The target was a bacterial transcriptional regulator, or possibly one domain of it, with the sequence: MVLTFPIPYSRSSMTTQFVTLEINLQESPAQLLQAIETGLRLSGEPLRWAITDVDLSRQKAIVEAIVIS

The starting antibody Fv, numbered sequentially along each chain, was: VH: EVQLVESGGGLVQPGGSLRLSCVASGLTVRRHAMSWVRQAPGKGLEWVSAILAGFDDTYYSDSVKGRFTISRDSSMNTLYLQMDSLRVEDTAVYFCARHRRGQVRPGNESGNYFDYWGQGTLVTVSS VL: QSVVTQPPSVSAAPGQKVTISCSGGSFNIGGYGVSWYQQLPGTAPKLLIYDSNQRPSGIPDRFSGSKSGTSATLDITGLQTGDEADYYCGTQEGSGISIVFGGGTKLTVL

Predicted complex (target, then binder):
């Protein structure tokens, strides 16, 4: 016998979004990772991200991410 | 409709403590970065503190570091500012605000900004 | 420099245009987008412009912003008496999360 319960639901209020950020380059990889995560968490909770480009003339890393907001 | 409603302001003596609350509706406090911004009477705006989306990573201006603590309670959807060792220069209206970062677009530089603000609560520190 | 400056006051007649400047340095305005806020007397600030030139929904297009180098401007056209307020610019300071605001500009509509 299989019991099924209707889950009462409202759709989750979660929204996933693709975001692109510029993050200033840092003196160390650990500092850069922290700066990236800080910047992403101003947009929402990150699911996945990558550095997709580096602009050395402006000292920026370009980060593409999917966030929950 | 997003609303942010601050409370907990009042009159306190130097060295005293207060806890400010910011009750949110129309947004989930845990899922957004949030900040406190203050304005002394007749003066400009000053950023005070921030807490990031998700985990409780917190940031403070140098003027309040070590004395103020930002926190939140996800079950109450409420942001807090615990203010200890209060000084006369902490006298201000305190606003809570949602703290955002703009996306990079072609020909555009992104920045940090505050898109929703509460009405503010007045803290007066006086002998 | 970490200091961001605005003129203390500006004025113009109803229907006219006013420009409010916001000046800083390479580690704030020069490297990051600028936001603008309107604060009507006795009220909380309201976002007018973000990322230097973007208007949030509900802000009329007579408010516009721009940035060049280490200076940003807010233009307000078709001035109304209800535009009389204090105006603040804000930007990121350095590589951190902190925000620096300009000192504010009082707009008087005469």
């Amino acid at each position: 016998m299989v019991l099924t319960f209707p889950i009462p639901y409202s759709r989750s209020s979660m929204t996933t979004q693709f975001v692109t950020l510029e993050i200033n380059l840092q003196e160390s990889p650990a500092q850069l990772l922290q700066a990236i995560e800080t910047g992403l968490r101003l947009s929402g909770e990150p699911l996945r991200w990558a550095i997709t480009d580096v602009d050395l003339s402006r000292q920026k890393a370009i980060v593409e991410a999917i966030v929950i907001s | 409709e997003v609303q942010l409603v601050e409370s907990g302001g009042g009159l306190v003596q130097p060295g005293g403590s207060l806890r400010l609350s910011c009750v949110a509706s129309g947004l989930t406090v845990r899922r957004h970065a949030m900040s406190w911004v203050r304005q002394a009477p007749g003066k400009g705006l000053e950023w005070v503190s921030a807490i990031l989306a998700g985990f409780d990573d917190t940031y403070y201006s140098d003027s309040v570091k070590g004395r103020f603590t930002i926190s939140r309670d996800s079950s109450m959807n409420t942001l807090y500012l615990q203010m200890d060792s209060l000084r006369v220069e902490d006298t201000a209206v305190y606003f809570c605000a949602r703290h955002r970062r703009g996306q990079v677009r072609p020909g555009n530089e992104s920045g940090n900004y505050f898109d929703y603000w509460g009405q503010g609560t007045l803290v007066t520190v006086s002998s | 420099q970490s200091v961001v400056t605005q003129p203390p006051s500006v004025s113009a007649a109803p229907g006219q245009k006013v420009t409010i400047s916001c000046s800083g340095g390479s580690f704030n305005i020069g490297g990051y987008g600028v936001s603008w806020y309107q604060q009507l007397p006795g009220t909380a600030p309201k976002l007018l412009i973000y990322d230097s030139n973007q208007r949030p929904s509900g802000i009329p297009d007579r408010f516009s912003g721009s940035k060049s180098g280490t200076s940003a401007t807010l233009d307000i056209t078709g001035l109304q008496t209800g535009d009389e307020a204090d105006y603040y610019c804000g930007t990121q300071e350095g590589s951190g999360i902190s925000i620096v605001f300009g000192g504010g500009t009082k707009l008087t509509v005469l």

All structures and binding outcomes described here were computed predictions, and none was measured in an experiment.

The first step was heavy D56N + D57T, which removed two negative charges from CDR-H2. Heavy Asp56 had only grazed target Arg41, whereas Asp57 had packed against this helix residue and formed a salt bridge with it. Computed binding stayed about level, and the starting design remained the parent. Neither new side chain held a steady contact, and heavy Phe55 traded its backbone hydrogen bond to Arg41 for packing. The salt bridge therefore appeared dispensable, as exposed ion pairs often are.

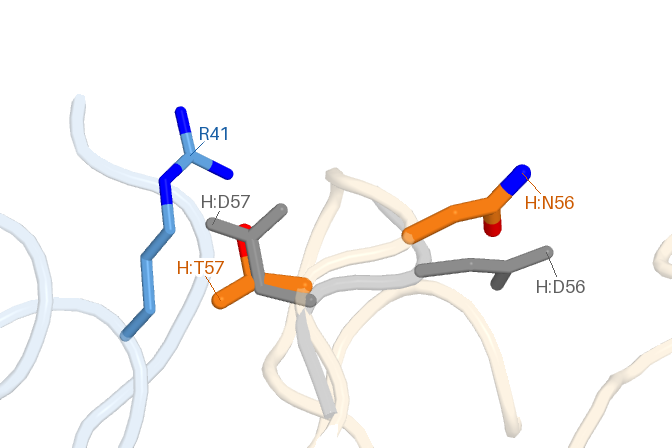
Heavy D56N + D57T beside target Arg41, with old side chains in gray, new ones in orange and target residues in blue. The close-ups each come from a single predicted structure, whose polar contacts are dashed; some don't hold up in repeat predictions, and the text doesn't count them.

Step 2 combined heavy D57N with light G31R. Heavy Asp57 again had its salt bridge to target Arg41, and the backbone of light Gly31, in CDR-L1, had hydrogen-bonded to target Lys60. There was little change in computed binding, so the parent was kept. Asn57 made no steady contact, and light Arg31 only brushed target Asn24 and Lys60. Heavy Phe55 shifted as before. A second neutral replacement supported the view that the charge at heavy position 57 contributed little.

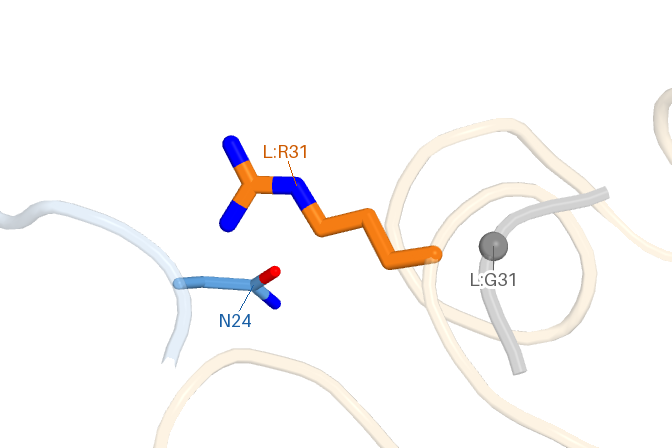
Light G31R near target Asn24.

Step 3 was heavy R100Q, at a CDR-H3 arginine that had lain just within reach of target Leu42. Computed binding was essentially unchanged, and the substitution was not retained. Gln100 was equally marginal, suggesting that this side chain had little part in recognition. Elsewhere, heavy Arg31 gained packing against target Ser69, and heavy Tyr59 lost its hydrogen bond to target Thr38.

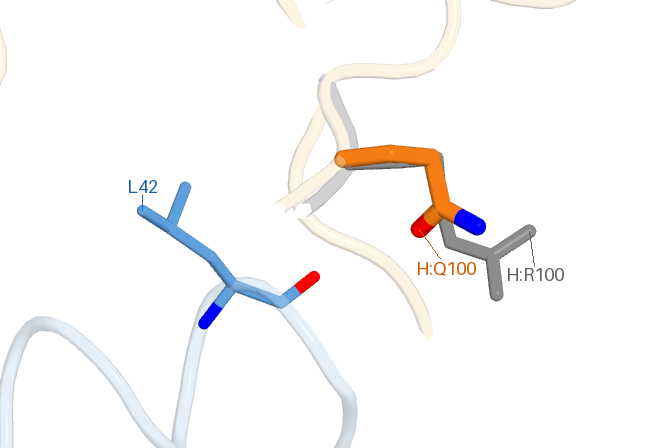
Heavy R100Q near target Leu42.

In step 4, light Y32F + S95T removed a hydroxyl group from CDR-L1 and added a methyl group to CDR-L3. Light Tyr32 had hydrogen-bonded to target Asn24, and Ser95 had made glancing contact with target Gln26. The pair left computed binding about where it was and was set aside. Phe32 lightly touched Asn24 and Lys60, and Thr95 lightly touched Asn24. The tyrosine's hydrogen bond was evidently not essential in this setting.

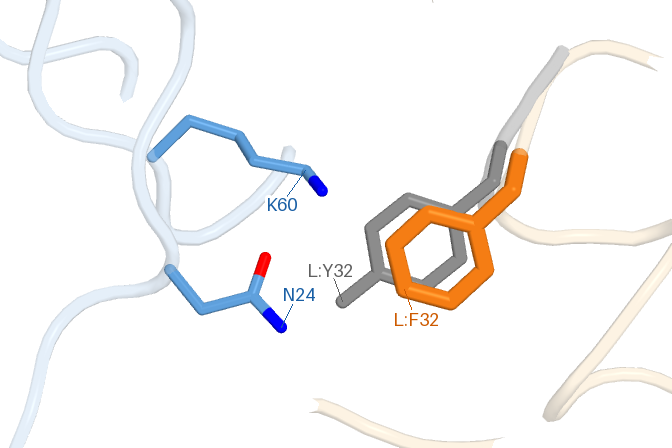
Light Y32F beside target Asn24 and Lys60.

Step 5 was heavy V104A in CDR-H3. Val104 had formed a backbone-to-backbone hydrogen bond with target Thr20 and packed along the strand at Thr20, Leu21 and Glu22. Computed binding went up, and this variant became the parent. Ala104 kept the same contacts, so the valine's extra methyl groups were apparently unnecessary for pairing with the strand. The contacts did not explain the gain, since the accompanying shifts at heavy Arg31 and Tyr59 had also occurred in step 3 without benefit.

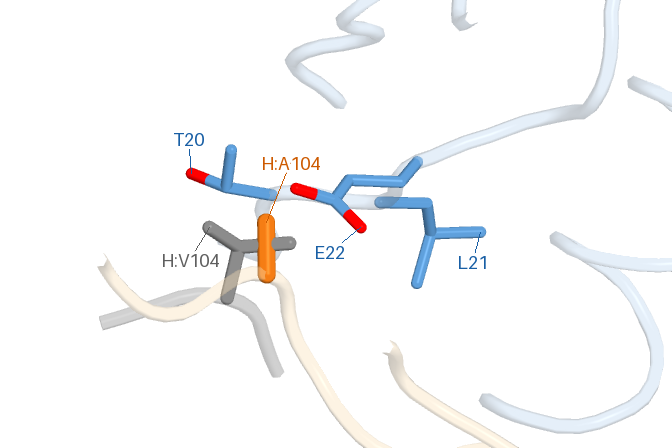
Heavy V104A against target Thr20, Leu21 and Glu22.

Step 6, heavy A33L + L52Q, altered two residues facing the target helix. Ala33 in CDR-H1 had packed against target Leu42, and Leu52 in CDR-H2 against Thr38, Arg41 and Leu42. Computed binding went down sharply, and the parent stood. The variant could not be placed reliably on the target, so no new contacts could be assigned. Leucine may have crowded the space around Leu42, or glutamine may have brought a polar amide into a nonpolar contact, but the two effects were not separated.

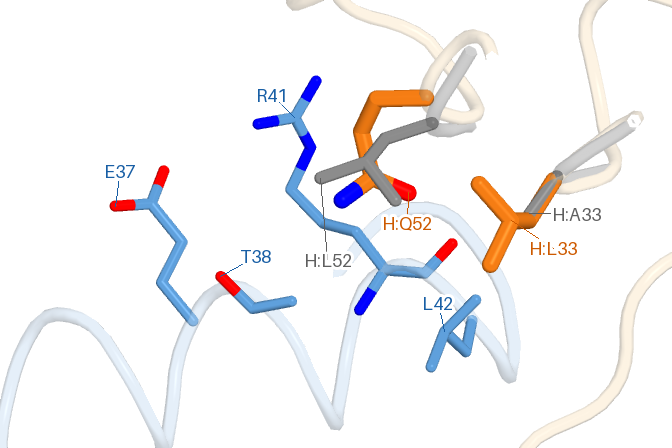
Heavy A33L + L52Q laid onto the parent's pose, with target Glu37, Thr38, Arg41 and Leu42.

Step 7 introduced heavy F55Q + R101Y. Phe55 had packed against target Arg41 and hydrogen-bonded to it through the backbone. Arg101, in CDR-H3, had hydrogen-bonded to the backbone of target Glu22 and packed against Leu42. With this pair computed binding went up, and both substitutions were carried forward. Gln55 kept only the backbone bond. Tyr101 preserved both of the arginine's contacts and added packing against target Leu21 and Ile23. Light Gly31 gained a backbone bond to target Asn24, while heavy Gln103 lost its bond to the Thr20 backbone. The ring may have suited the nonpolar patch between strand and helix, although the gain could equally have come from Gln55.

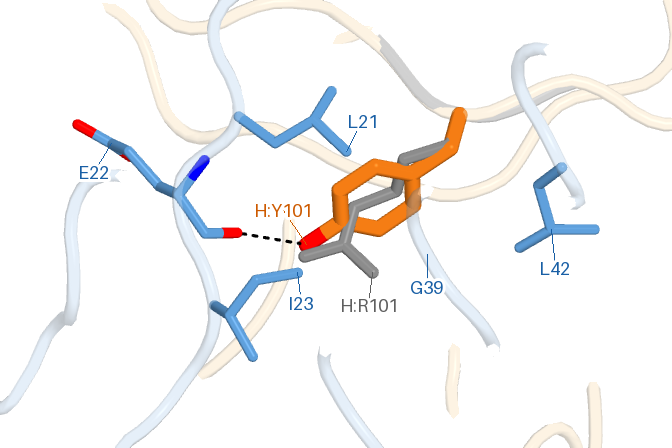
Heavy R101Y among target Leu21, Glu22, Ile23, Gly39 and Leu42.

Step 8, heavy H99I + Y101R, changed another CDR-H3 residue and restored the arginine. His99 had packed against target Leu42, and Tyr101 had contacted Leu21, Ile23, Leu42 and the Glu22 backbone. Computed binding went up, giving a new parent. Ile99 packed against Leu42, and Arg101 resumed its earlier contacts without reaching Leu21 or Ile23. Heavy Gln103 recovered its bond to Thr20, and heavy Asn108 gained a backbone bond to target Arg58. Isoleucine was plausibly a better partner for leucine than the polar histidine, though it was not tested alone. The tyrosine's extra packing was not needed for the higher computed binding.

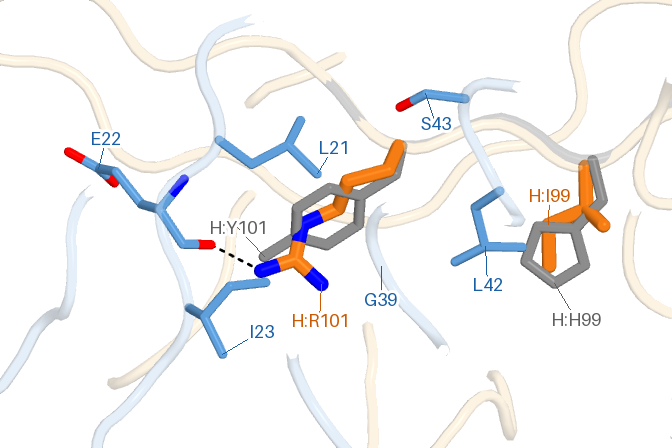
Heavy H99I + Y101R with target Leu21, Glu22, Ile23, Gly39, Leu42 and Ser43.

Step 9 was heavy H32N + A53D. His32 in CDR-H1 had packed against target Ser69. Ala53 in CDR-H2 had packed against target Arg41 and Gly44 and made backbone hydrogen bonds to Arg41, including to its main chain. Computed binding went down, and the pair was dropped. Asn32 had no steady contact. Asp53 kept a backbone bond to Arg41, still packed against Gly44 and bonded to the backbone of target Glu45, but lost the main-chain pairing and packing with Arg41. A larger, charged side chain may have disturbed the close approach to the end of the helix, although Asn32 could also have contributed.

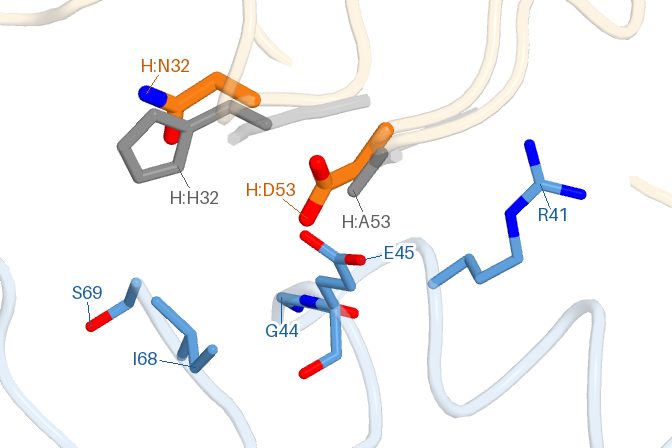
Heavy H32N + A53D with target Arg41, Gly44, Glu45, Ile68 and Ser69.

Step 10 introduced two aromatic rings with heavy R31Y + N112F. Arg31 had hydrogen-bonded to the backbone of target Ser13 and packed against Met14, Ile68 and Ser69. Asn112, in CDR-H3, had been at the fringe of target Leu42. The result was a large drop in computed binding, and neither substitution was kept. Tyr31 packed against Glu45 and Ile68 but lost the other contacts, and Phe112 packed against Leu42. Heavy Gln55 exchanged its backbone bond to Arg41 for packing, and heavy Asp57 lost contact with Arg41. Since similar CDR-H2 changes had been tolerated earlier, the likelier causes were the loss of the arginine's reach or crowding near Leu42.

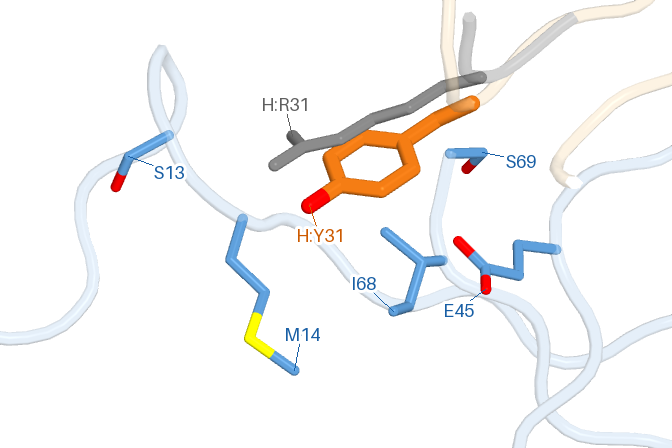
Heavy R31Y with target Ser13, Met14, Glu45, Ile68 and Ser69.

Step 11 paired heavy A104R with light G31L. Ala104 had lain along target Thr20, Leu21 and Glu22, bonded backbone to backbone with Thr20, and the light Gly31 backbone had bonded to target Asn24 and Lys60. Computed binding held roughly steady, so the parent continued. Arg104 kept the strand contacts and added packing against target Ile62 and a salt bridge with Glu22, while Leu31 kept only the Lys60 bond. Either the added contacts were worth little or the light-chain change offset them. The tolerance of arginine also argued against small size alone as the explanation for step 5.

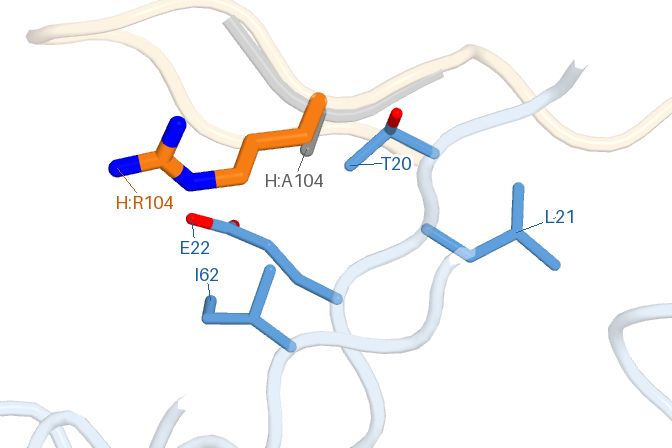
Heavy A104R with target Thr20, Leu21, Glu22 and Ile62.

Step 12 was heavy R101H + light Y32A. Arg101 had bonded to the target Glu22 backbone and packed against Leu42, and Tyr32 had both packed against and hydrogen-bonded to target Asn24. Computed binding went down, leaving the parent in place. His101 retained only the Leu42 packing, and Ala32 made no steady contact. The bonds from heavy Gln103 to Thr20 and heavy Asn108 to Arg58 also disappeared. Histidine was probably too short to reach the backbone that both arginine and tyrosine had engaged, though the loss of the light-chain contact may have shared the blame.

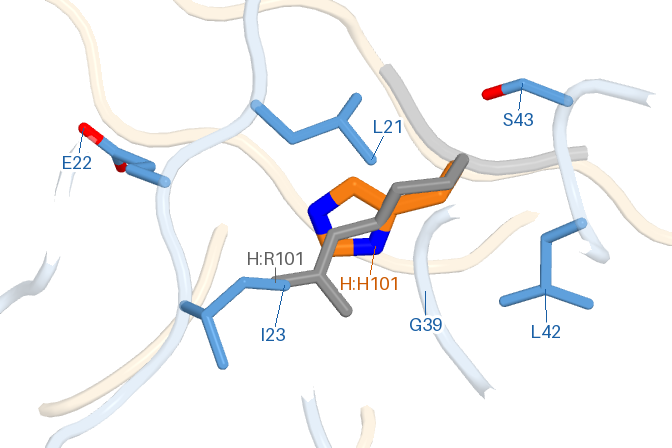
Heavy R101H with target Leu21, Glu22, Ile23, Gly39, Leu42 and Ser43.

Step 13 was heavy N108P, at a CDR-H3 residue whose backbone had hydrogen-bonded to Arg58 in a target loop. No clear change in computed binding followed, and asparagine was retained. Pro108 made no steady contact, while heavy Arg101 gained packing against target Leu21. The Arg58 bond thus seemed peripheral, and this part of the loop tolerated a more constrained backbone.

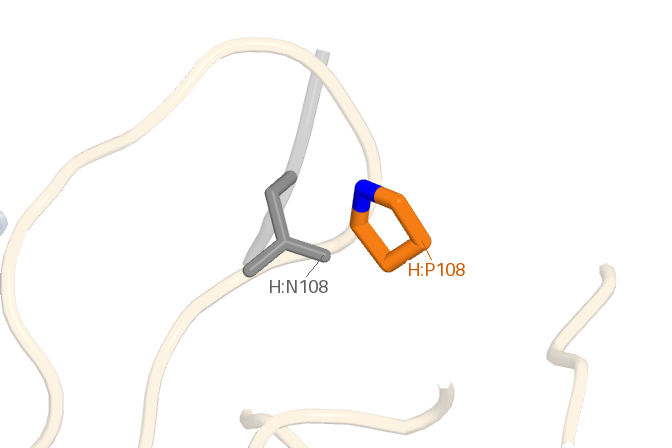
Heavy N108P, with no target residue close enough to be drawn.

Step 14 combined heavy L52P with light Y32N. Leu52 had packed against target Thr38, Arg41 and Leu42, and Tyr32 had packed against and bonded to target Asn24. Computed binding went up, and the variant replaced the parent. Pro52 packed against Arg41 alone, and Asn32 kept a hydrogen bond to Asn24 with a smaller side chain. The backbone bond to Arg41 passed from heavy Gln55 to Gly54, Gln55 took over packing against Arg41 from Asp57, and heavy Arg101 gained packing against target Gly39. Heavy His32 lost its packing against Ser69. Proline may have held CDR-H2 in a shape suited to the helix end, but its effect was not isolated from that of Asn32.

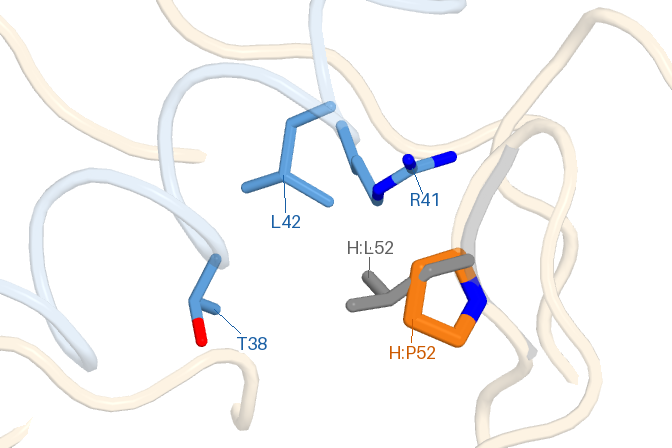
Heavy L52P beside target Thr38, Arg41 and Leu42.

Step 15 was heavy R101Y + N112S. Arg101 had bonded to the target Glu22 backbone and packed against Gly39 and Leu42, and Asn112 by now also packed against Leu42. Computed binding went down, and the parent was retained. Tyr101 kept the Glu22 bond and Leu42 packing and exchanged Gly39 for Leu21, while Ser112 scarcely reached Leu42. Heavy His32 regained its contact with Ser69. Because tyrosine had been part of a favorable pair in step 7, the decline may have reflected thinner coverage of Leu42 by serine, or a poorer fit of the ring in this later background.

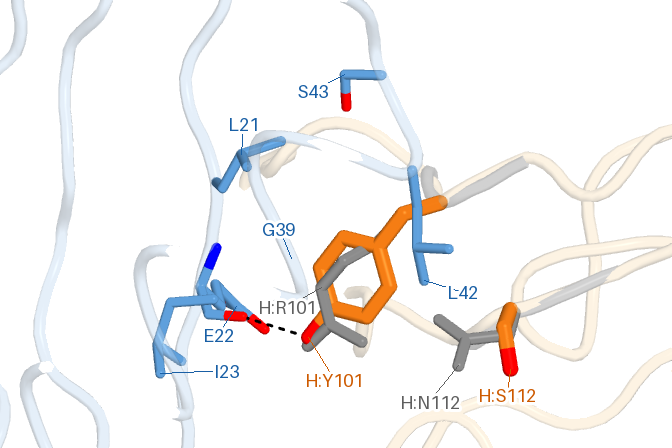
Heavy R101Y + N112S with target Leu21, Glu22, Ile23, Gly39, Leu42 and Ser43.

The best design overall came from step 14 and carried heavy L52P + F55Q + H99I + V104A and light Y32N. Its computed binding was far above that of the starting design, and its interface was predicted with moderate confidence. Its sequence was: VH: EVQLVESGGGLVQPGGSLRLSCVASGLTVRRHAMSWVRQAPGKGLEWVSAIPAGQDDTYYSDSVKGRFTISRDSSMNTLYLQMDSLRVEDTAVYFCARIRRGQARPGNESGNYFDYWGQGTLVTVSS VL: QSVVTQPPSVSAAPGQKVTISCSGGSFNIGGNGVSWYQQLPGTAPKLLIYDSNQRPSGIPDRFSGSKSGTSATLDITGLQTGDEADYYCGTQEGSGISIVFGGGTKLTVL

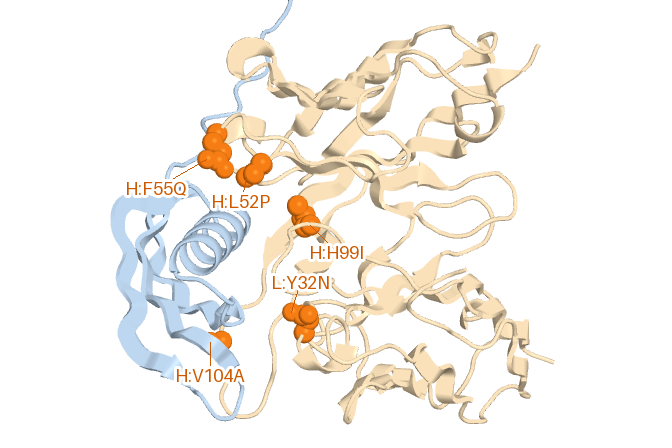
The final complex, with the target in pale blue, the antibody in pale orange and side chains that differ from the start as orange spheres.

Taken together, the predictions favored a binder that enclosed target Leu42 and made backbone hydrogen bonds on either side of it. Leu42 was surrounded by heavy Ala33, Ile99, Arg101 and Asn112 and light Ile97, with a small residue at heavy 33, an aliphatic one at 99 and a medium-sized one at 112. At target Arg41, the favored CDR-H2 had compact Pro52, Ala53 and Gly54 followed by Gln55, and the charge of Asp57 was dispensable. Along the target strand, the predictions favored alanine over valine at heavy 104 for pairing with Thr20, and a long hydrogen-bond donor at heavy 101, arginine in the best design, to reach the Glu22 backbone. At the edges, heavy Arg31 lay against target Met14 and Ser69, despite the nearby like charge of target Arg11, and polar light Asn32 met target Asn24.

The predictions disfavored heavy A33L + L52Q and R31Y + N112F most strongly, both of which added bulk beside Leu42. They also disfavored the pairs that put aspartate at heavy 53, histidine at heavy 101 or serine at heavy 112. Each of these warnings rested on a double substitution, so none could be assigned to one residue with certainty.